# Mutational analysis of a minibinder designed against an ABC transporter permease

The target was an ABC transporter permease from the Bacillus cereus group.

Target sequence: MKQSEYKRNHYMTHTPRSHPLEGVSQSAAAIDDAEQVQSHVSFCSIVPVPQGFLYVPAGTRKVAYNLSGLSVVKETCQKTITVDNCGPVDVALNLLKVVGSIPYLVNAQVQGECGEKQGGQTGRDNQIELSHTGHIQVNTVLKFSVATLPEYQIREENISISAFEVTPVQEQGNYFLRFTGTLTFQNIPQ

Starting binder sequence: MYELERVKKNGFTFIKLTEYSKKDGKIKKKIKYYGPSEDIDEEAIDDVKFFLRLMEKGLLIEVDF

Modelled complex:
């Protein structure tokens, strides 16, 4: 039974990791990769644009999100280090992690129908806001230490969004907006 | 009978579909929400309802760019 069975679409009660066997002699490197510190997560939404509408680059763009689905978790793992004249020694390493899901909304403006007549009409009747929902899955290590880990709280002031971009994409006669951005956990205690 | 309307909250727009039907002499009302997408599956409806609830309660963090 492979761990690929657990998937996010079943996470309502709960949700392995796939493990295709490959590159087998790299167990220490794989452990190090899985435990690397990373304080940011990225998101990408690809949203179809209704036919007859175009992206308005000068318009406002928004992201909204909620943090209540995140938890701070402390875990312990083993790491082997080499000590002079003693050889390899296993050390217990404490991990400060954030796990969970961030539901988010993205928004941009699109404009349909060109050339609205000017006989007393405004030019805004054909402009709409294109909104879409998504989820960021978070499983990341913020810090590790051999000593006691500090407390960390998931709060608005500890989160920032950067590199938010809306990119029009045309593919096979279809028109999409690609929303990309980066969410960073800040103020991680030393 | 159907009604479609845009629901705007904090600059986000969703599509609200209201279906009216008649059963046992009473008018019944079903409300569905979804984004500007034409896909109306149950997960999308639940997501839209969830976000509308969060916006109503002021529980979303919003960032303008």
């Amino acid at each position: 039974m492979k761990q690929s069975e657990y998937k996010r679409n079943h996470y309502m009660t709960h949700t392995p990791r796939s493990h295709p066997l490959e590159g087998v002699s790299q167990s220490a490197a794989a452990i190090d990769d899985a435990e690397q510190v990373q304080s940011h997560v990225s998101f990408c939404s690809i949203v179809p644009v209704p036919q007859g509408f175009l992206y308005v680059p000068a318009g406002t763009r928004k992201v909204a999100y909620n943090l209540s689905g995140l938890s701070v978790v402390k875990e312990t793992c083993q790491k082997t280090i080499t000590v002079d004249n003693c050889g390899p020694v296993d050390v217990a390493l404490n991990l400060l992690k954030v796990v969970g899901s961030i539901p988010y909304l993205v928004n941009a403006q699109v404009q349909g129908e060109c050339g609205e007549k000017q006989g007393g009409q405004t030019g805004r009747d054909n402009q709409i806001e294109l909104s879409h929902t998504g989820h960021i899955q978070v499983n990341t290590v913020l810090k590790f230490s051999v000593a006691t880990l500090p407390e960390y709280q998931i709060r608005e002031e500890n989160i920032s969004i950067s590199a938010f971009e809306v990119t029009p994409v045309q593919e096979q006669g279809n028109y999409f907006l690609r929303f990309t951005g980066t969410l960073t956990f800040q103020n991680i205690p030393q | 009978m159907y009604e479609l309307e845009r629901v705007k909250k904090n600059g986000f727009t969703f599509i609200k579909l209201t279906e009216y039907s008649k059963k046992d002499g009473k008018i019944k009302k079903k409300i569905k929400y979804y984004g500007p997408s034409e896909d109306i599956d149950e997960e999308a409806i639940d997501d839209v309802k969830f976000f509308l609830r969060l916006m109503e309660k002021g529980l979303l963090i919003e960032v303008d760019f």

All structures and outcomes reported here were computed, and remain plausible predictions untested by experiment.

## Trial 1. F12H, F50R, F51Y and F65R

Four mutations were made in the starting design, which served as the reference, meaning the best design so far. Binder Phe12 had no persistent target contact, while helix residues Phe50 and Phe51 lay against target Pro103, with Phe51 also reaching Tyr104, Leu105 and Thr133. The binder's terminal Phe65 touched target Ile161 and Phe164 and shared a backbone hydrogen bond with Arg61.

Predicted affinity fell sharply, and the variant could not be placed reliably on the target. Replacing aromatic contacts with charged side chains was a plausible cause, although no single mutation could be blamed.

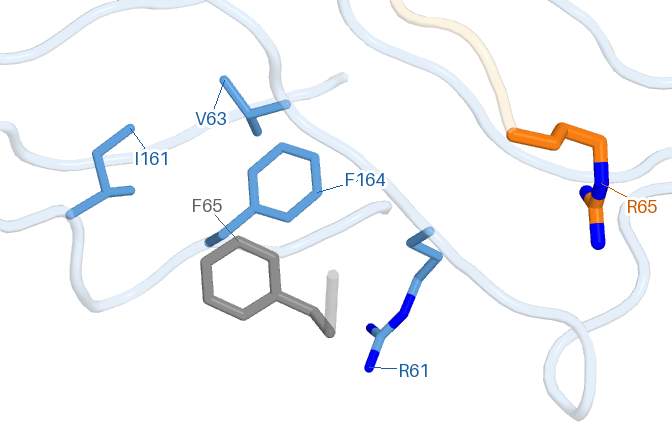
F65R near target Arg61, Val63, Ile161 and Phe164, with the variant overlaid on the reference pose, the old side chain gray, the new one orange and target residues blue. Each close-up shows one of several predicted models, with close polar atoms joined by dashes; the description keeps to bonds found in a majority of the models.

## Trial 2. V63M

Binder Val63, in the fourth strand, paired through its backbone with the target's own Val63. Methionine was predicted to be neutral, and the reference was retained. Met63 preserved the pairing and reached target Tyr65. Elsewhere, binder Pro36 gained contact with target Val47, while binder Phe65 lost target Ile161. These gains and losses may have cancelled out.

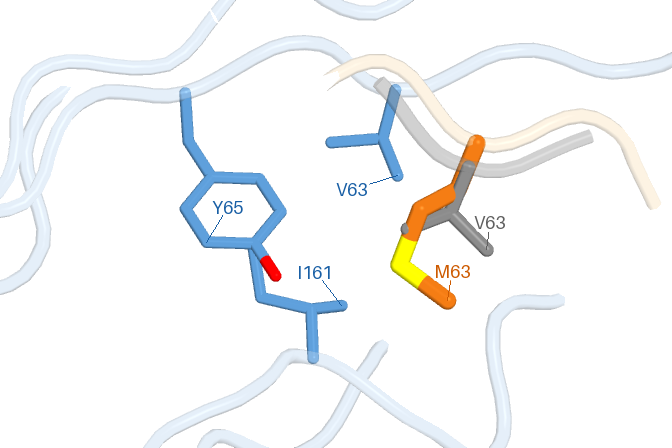
V63M beside target Val63, Tyr65 and Ile161.

## Trial 3. F12A, T13H, D47N and I61W

Binder Phe12 and Thr13 had no consistent partners on the target, and Asp47 only grazed target Thr133. Binder Ile61, in the fourth strand, paired with the backbone of target Tyr65 and rested against that residue, Leu67 and Glu156.

The combination was predicted to be deleterious. No dependable binding arrangement emerged. Tryptophan may have been too bulky for the Ile61 site, but its effect was not separated from the others.

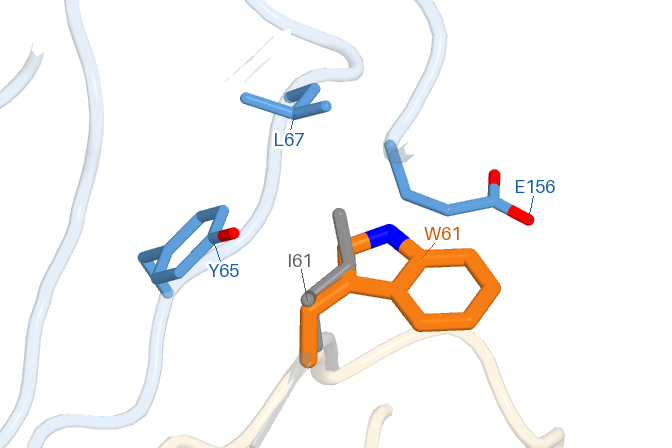
I61W with target Tyr65, Leu67 and Glu156.

## Trial 4. F12I, I61L, E62D and F65I

Apart from Phe12, the mutated residues all lay in the binder's fourth strand. There, Ile61 met target Tyr65, Leu67 and Glu156, Glu62 formed a salt bridge with target Lys62, and Phe65 touched target Ile161 and Phe164.

The modelled interface deteriorated, leaving the binder's position uncertain. Charge and hydrophobic character were broadly conserved, which suggested that side-chain shape and reach also mattered.

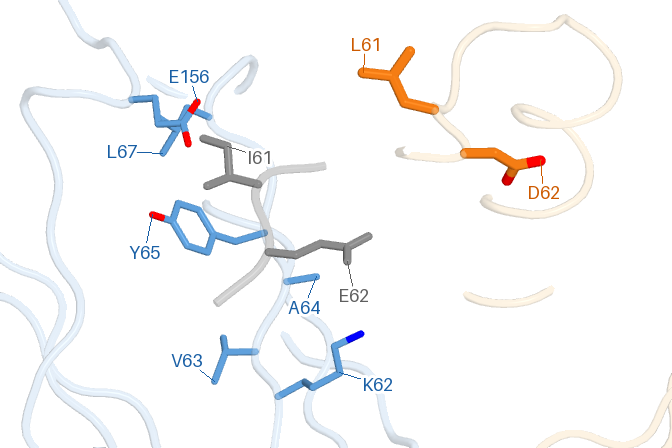
I61L and E62D, overlaid on the reference pose, with target Lys62, Val63, Ala64, Tyr65, Leu67 and Glu156.

## Trial 5. F65D

Aspartate replaced binder Phe65, whose ring lay against target Ile161 and Phe164. Predicted affinity decreased greatly, and no well-defined complex was obtained. A short carboxylate, which is costly to remove from water, was probably a poor partner for these nonpolar residues.

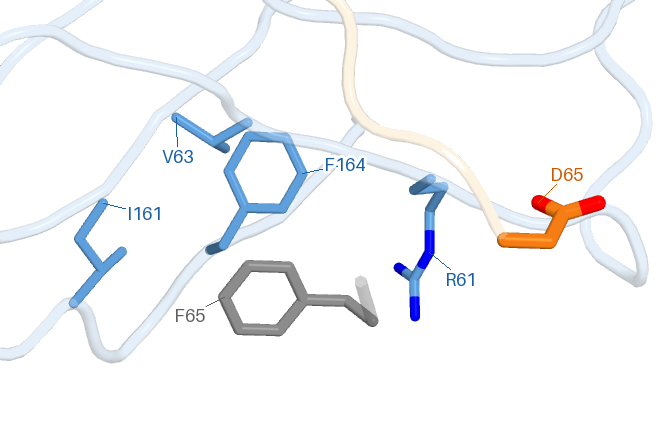
F65D near target Arg61, Val63, Ile161 and Phe164.

## Trial 6. F65R

The same binder ring, next to target Ile161 and Phe164, was exchanged for arginine, this time without accompanying mutations. The variant was expected to be a much weaker binder and had no reliable placement. Because both charges were poorly tolerated, the site appeared to need a hydrophobic surface. F65R alone could thus have accounted for the outcome of trial 1, although the other mutations there were not shown to be harmless.

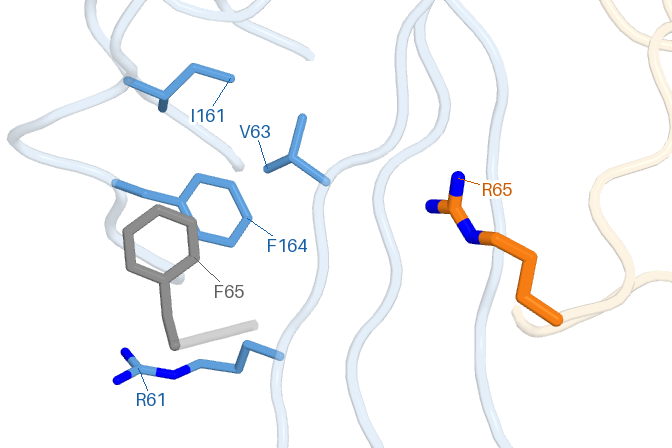
F65R, overlaid on the reference pose, with target Arg61, Val63, Ile161 and Phe164.

## Trial 7. F51R

Phe51 projected from the binder's helix onto target Pro103, Tyr104, Leu105 and Thr133. With arginine, the modelled interface deteriorated severely, and new contacts could not be assigned with confidence. The mutation probably stripped this largely nonpolar patch of its aromatic cover while introducing an unpaired charge.

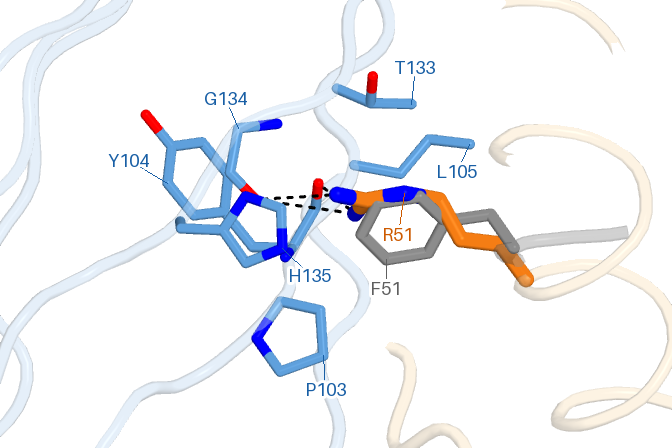
F51R with target Pro103, Tyr104, Leu105 and Thr133.

## Trial 8. G35H

Gly35, in the binder's third strand, made only marginal contact with target Ser131. Histidine was predicted to be beneficial, and this variant became the reference. His35 formed a backbone-to-backbone hydrogen bond with target Ser131. Since glycine has the same backbone groups, the gain may have come from a less flexible residue holding the strand in position for pairing.

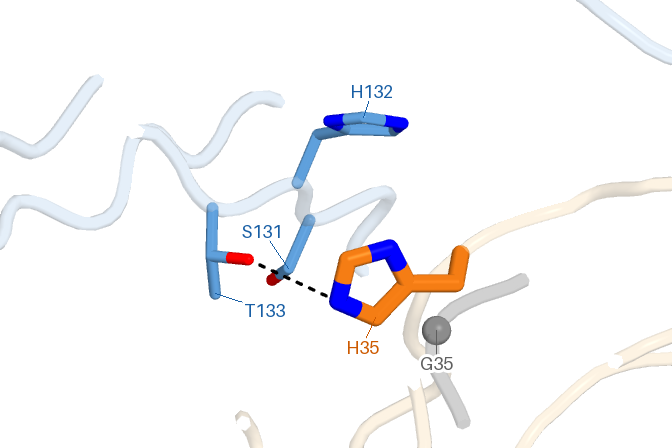
G35H alongside target Ser131, His132 and Thr133.

## Trial 9. L60D

Binder Leu60, in the loop before the fourth strand, rested against target Ala64 and Tyr65. Predicted affinity fell steeply with aspartate, and the binding arrangement became uncertain. The leucine probably supplied a hydrophobic anchor at the entrance to the strand that a small charged residue could not provide.

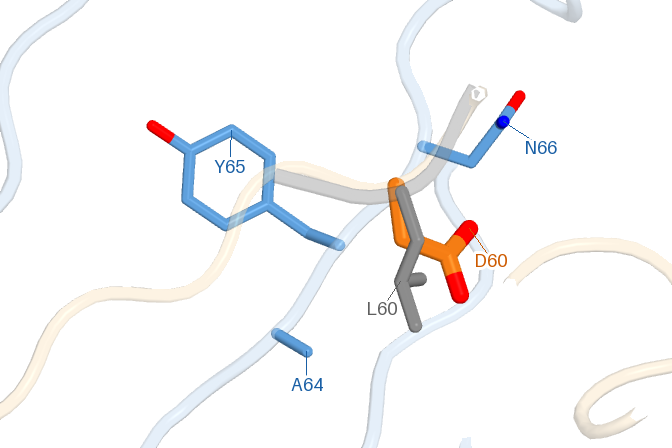
L60D near target Ala64, Tyr65 and Asn66.

## Trial 10. F65V

Valine was substituted for binder Phe65, which spanned target Ile161 and Phe164. Predicted affinity probably decreased, though the result was not clear-cut. Val65 kept the backbone bond to target Arg61 and the contact with Phe164, but not that with Ile161. It seemed hydrophobic enough to occupy the site yet too short to fill it.

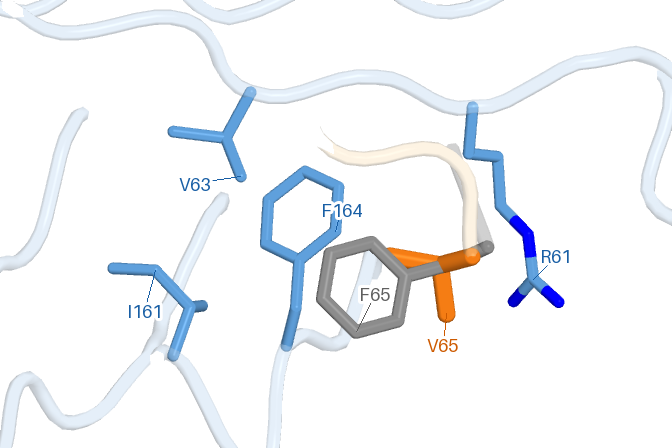
F65V with target Arg61, Val63, Ile161 and Phe164.

## Trial 11. F65M

Methionine took the place of the binder ring beside target Ile161 and Phe164. The variant was expected to be a weaker binder. Met65 retained target Arg61 and Phe164 but missed Ile161. Binder Tyr33, Glu62 and Val63 gained contacts with target Gln118, Ala64 and Ile161, respectively, without making up the difference. A flexible chain may have matched this surface less well than a flat ring.

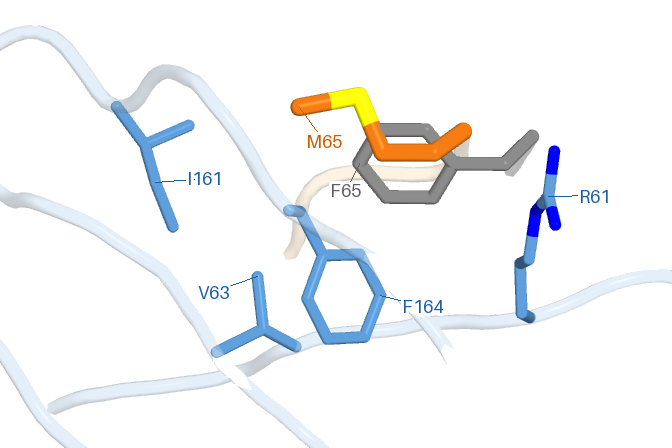
F65M beside target Arg61, Val63, Ile161 and Phe164.

## Trial 12. F65W

Binder Phe65, still touching target Ile161 and Phe164 in the reference, was enlarged to tryptophan. The mutation was predicted to be deleterious. Trp65 kept the original interactions and also pressed against target Arg61 and Val63, so the contacts did not explain the loss. The larger ring may have fitted only with some strain.

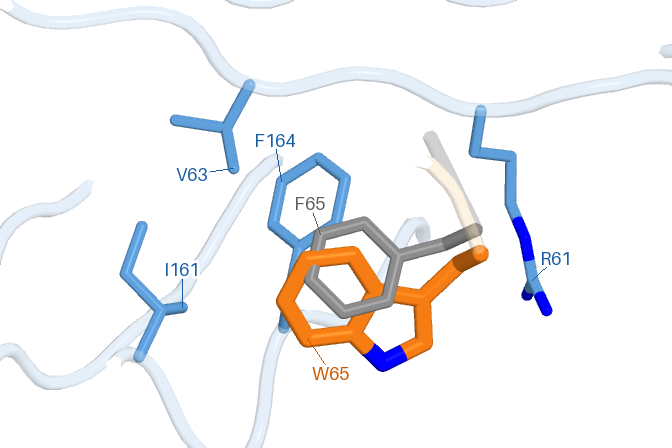
F65W among target Arg61, Val63, Ile161 and Phe164.

## Trial 13. Y33T

In the reference, Tyr33 of the binder's third strand lay against target Ile128 and paired with the backbones of Glu129 and Ser131. Threonine caused the modelled interface to deteriorate. The binder shifted, Thr33 merely brushed target Glu129 and Ser131, and binder Phe12 and Phe14 parted from target Pro48 and Pro50. Although threonine generally suits strands, the tyrosine side chain apparently helped keep this one aligned.

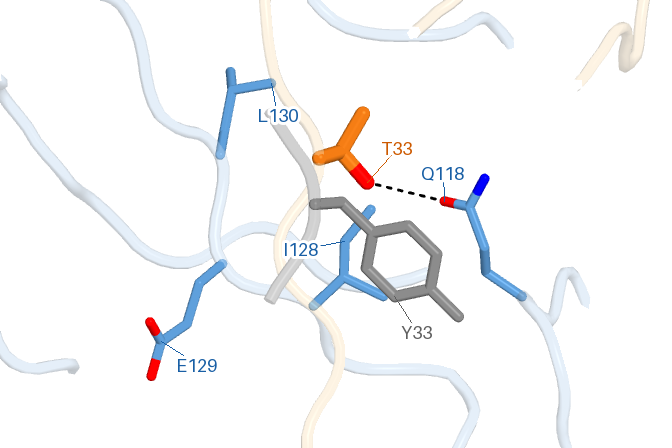
Y33T with target Gln118, Ile128, Glu129 and Leu130.

## Trial 14. Y34V

The neighboring binder residue, Tyr34, contacted target Leu105 and Ser131. Predicted affinity decreased with valine, which found no lasting partner. The binder moved, and its Phe12, Phe14 and Lys32 lost target Pro48, Pro50 and Glu129. New polar links from binder Lys8, Asn10 and Gly11 to target Glu129, Lys62 and Asn107 did not compensate. The reach of the tyrosine ring probably helped set the binder's orientation.

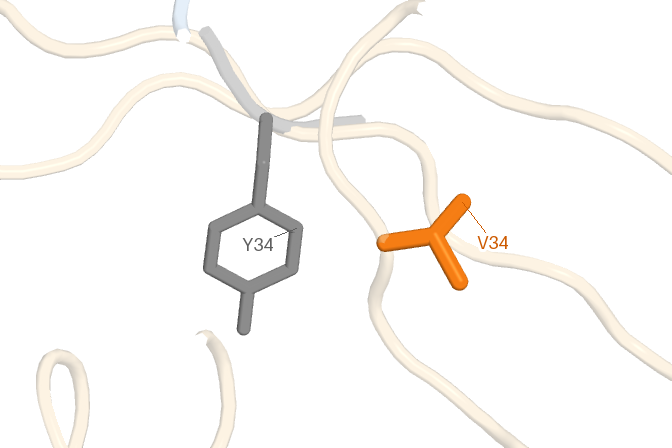
Y34V, with the reference binder overlaid on the new pose and no target residue near enough to be drawn.

## Trial 15. F14Y, L59E, V63I and F65Y

Binder Phe14, in the second strand, touched target Pro50 and Leu130, and loop residue Leu59 made a backbone hydrogen bond to target Asn66. Binder Val63 and Phe65 paired with target Val63 and Arg61, with the ring lying against Ile161 and Phe164.

Predicted affinity rose, and all four mutations entered the reference. Binder Tyr14 kept the earlier contacts, reached target Pro48 and hydrogen-bonded to its backbone, presumably through the added hydroxyl. Binder Ile63 now touched target Ile161, while binder Tyr65 left Ile161 and lay against target Arg61 and Phe164. The backbone bonds persisted, including that of Glu59. Elsewhere, binder Tyr33 gained packing against target Gln118, and binder Asp64 lost its packing against target Lys62. The new hydrogen bond and redistributed hydrophobic contacts may both have helped, but no mutation was isolated.

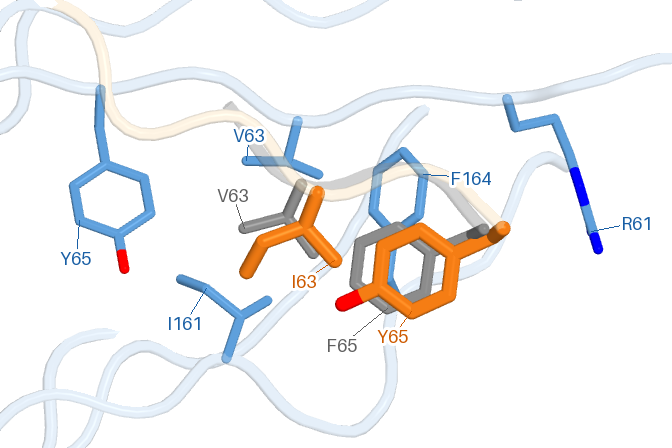
F65Y and V63I with target Arg61, Val63, Tyr65, Ile161 and Phe164.

## Trial 16. D47E

Asp47, on the binder's helix, hydrogen-bonded to target Thr133 in the reference. The modelled interface improved with glutamate, which was carried forward. Glu47 kept the bond and also settled against the threonine, probably because the extra methylene gave it more reach. The gain came although binder Tyr33 lost target Gln118 and binder Ser37 lost a hydrogen bond to the Thr133 backbone.

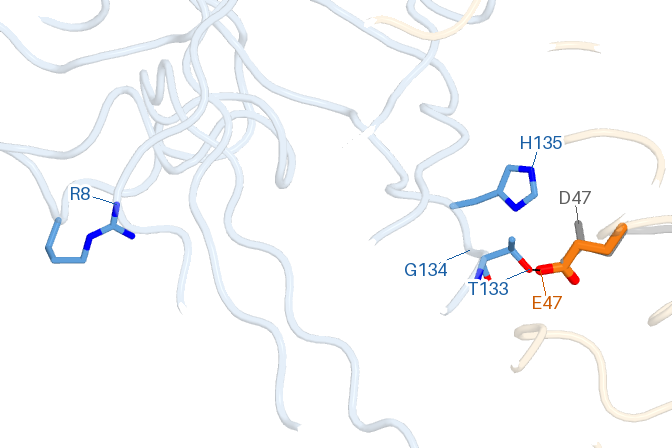
D47E near target Arg8, Thr133, Gly134 and His135.

## Trial 17. F51M

Methionine replaced binder Phe51 over target Pro103, Tyr104, Leu105 and Thr133. Predicted affinity fell. Met51 touched the same residues, so the identity of its partners offered no explanation. A rigid aromatic face may have covered the patch more closely than a flexible chain.

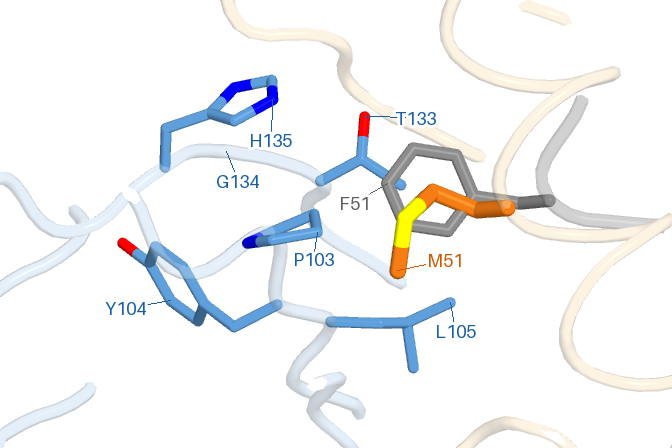
F51M beside target Pro103, Tyr104, Leu105 and Thr133.

## Trial 18. K9M, I31A, E47A and F51L

In the binder's sheet, Lys9 touched target Pro50, and Ile31 skimmed target Ile128 and Glu129. On its helix, Glu47 engaged target Thr133, and Phe51 covered target Pro103, Tyr104, Leu105 and Thr133.

Together, the mutations were predicted to be strongly deleterious. Neither alanine held a target contact, binder Leu51 lost target Tyr104 and Leu105, and binder His35 lost a hydrogen bond to target His132. Binder Met9 added target Gln118, and binder Tyr65 added target Val63. Reduced contact from the helix was a likely contributor, consistent with trials 16 and 17, although the individual effects were unresolved.

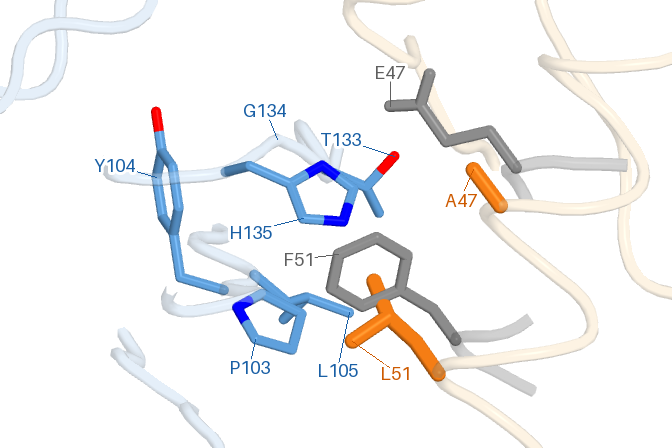
F51L and E47A with target Pro103, Tyr104, Leu105 and Thr133.

## Final design

The best design was that of trial 16, which carried F14Y, G35H, D47E, L59E, V63I and F65Y. Its interface was modelled with confidence, and it was expected to be a much stronger binder than the starting design.

Final binder sequence: MYELERVKKNGFTYIKLTEYSKKDGKIKKKIKYYHPSEDIDEEAIDEVKFFLRLMEKGELIEIDY

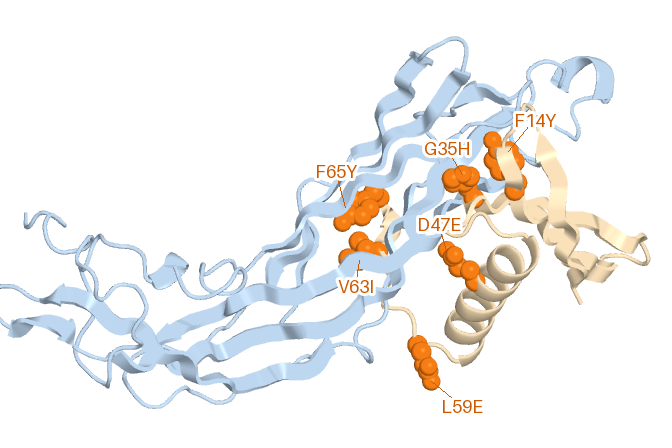
The final complex, with the target pale blue, the binder pale orange and side chains that differ from the start shown as orange spheres.

## What the predictions favored

The predictions favored a binder that paired with two target strands. Binder residues 61, 63 and 65 bonded to the backbones of target Tyr65, Val63 and Arg61, while binder residues 33, 35 and 37 followed target Glu129, Ser131 and Thr133.

Along the first pairing, the preferred binder had hydrophobic residues at 60, 61 and 63, with Glu62 opposite target Lys62. Binder position 65 was best served by a single aromatic ring against target Phe164, either phenylalanine or, in combination with other mutations, tyrosine. Along the second, the predictions favored tyrosines at binder positions 33 and 34 and histidine over glycine at 35.

On the binder's helix, phenylalanine at 51 best suited the patch from target Pro103 to Leu105, and glutamate at 47 engaged target Thr133 better than aspartate. Binder Phe12 and Tyr14 added aromatic contacts around target Pro48, although neither position was tested alone.

The predictions argued most strongly against arginine at binder position 51, aspartate at 60 and either charge at 65. They also disfavored small side chains at 33 and 34, methionine at 51 or 65, and tryptophan and probably valine at 65.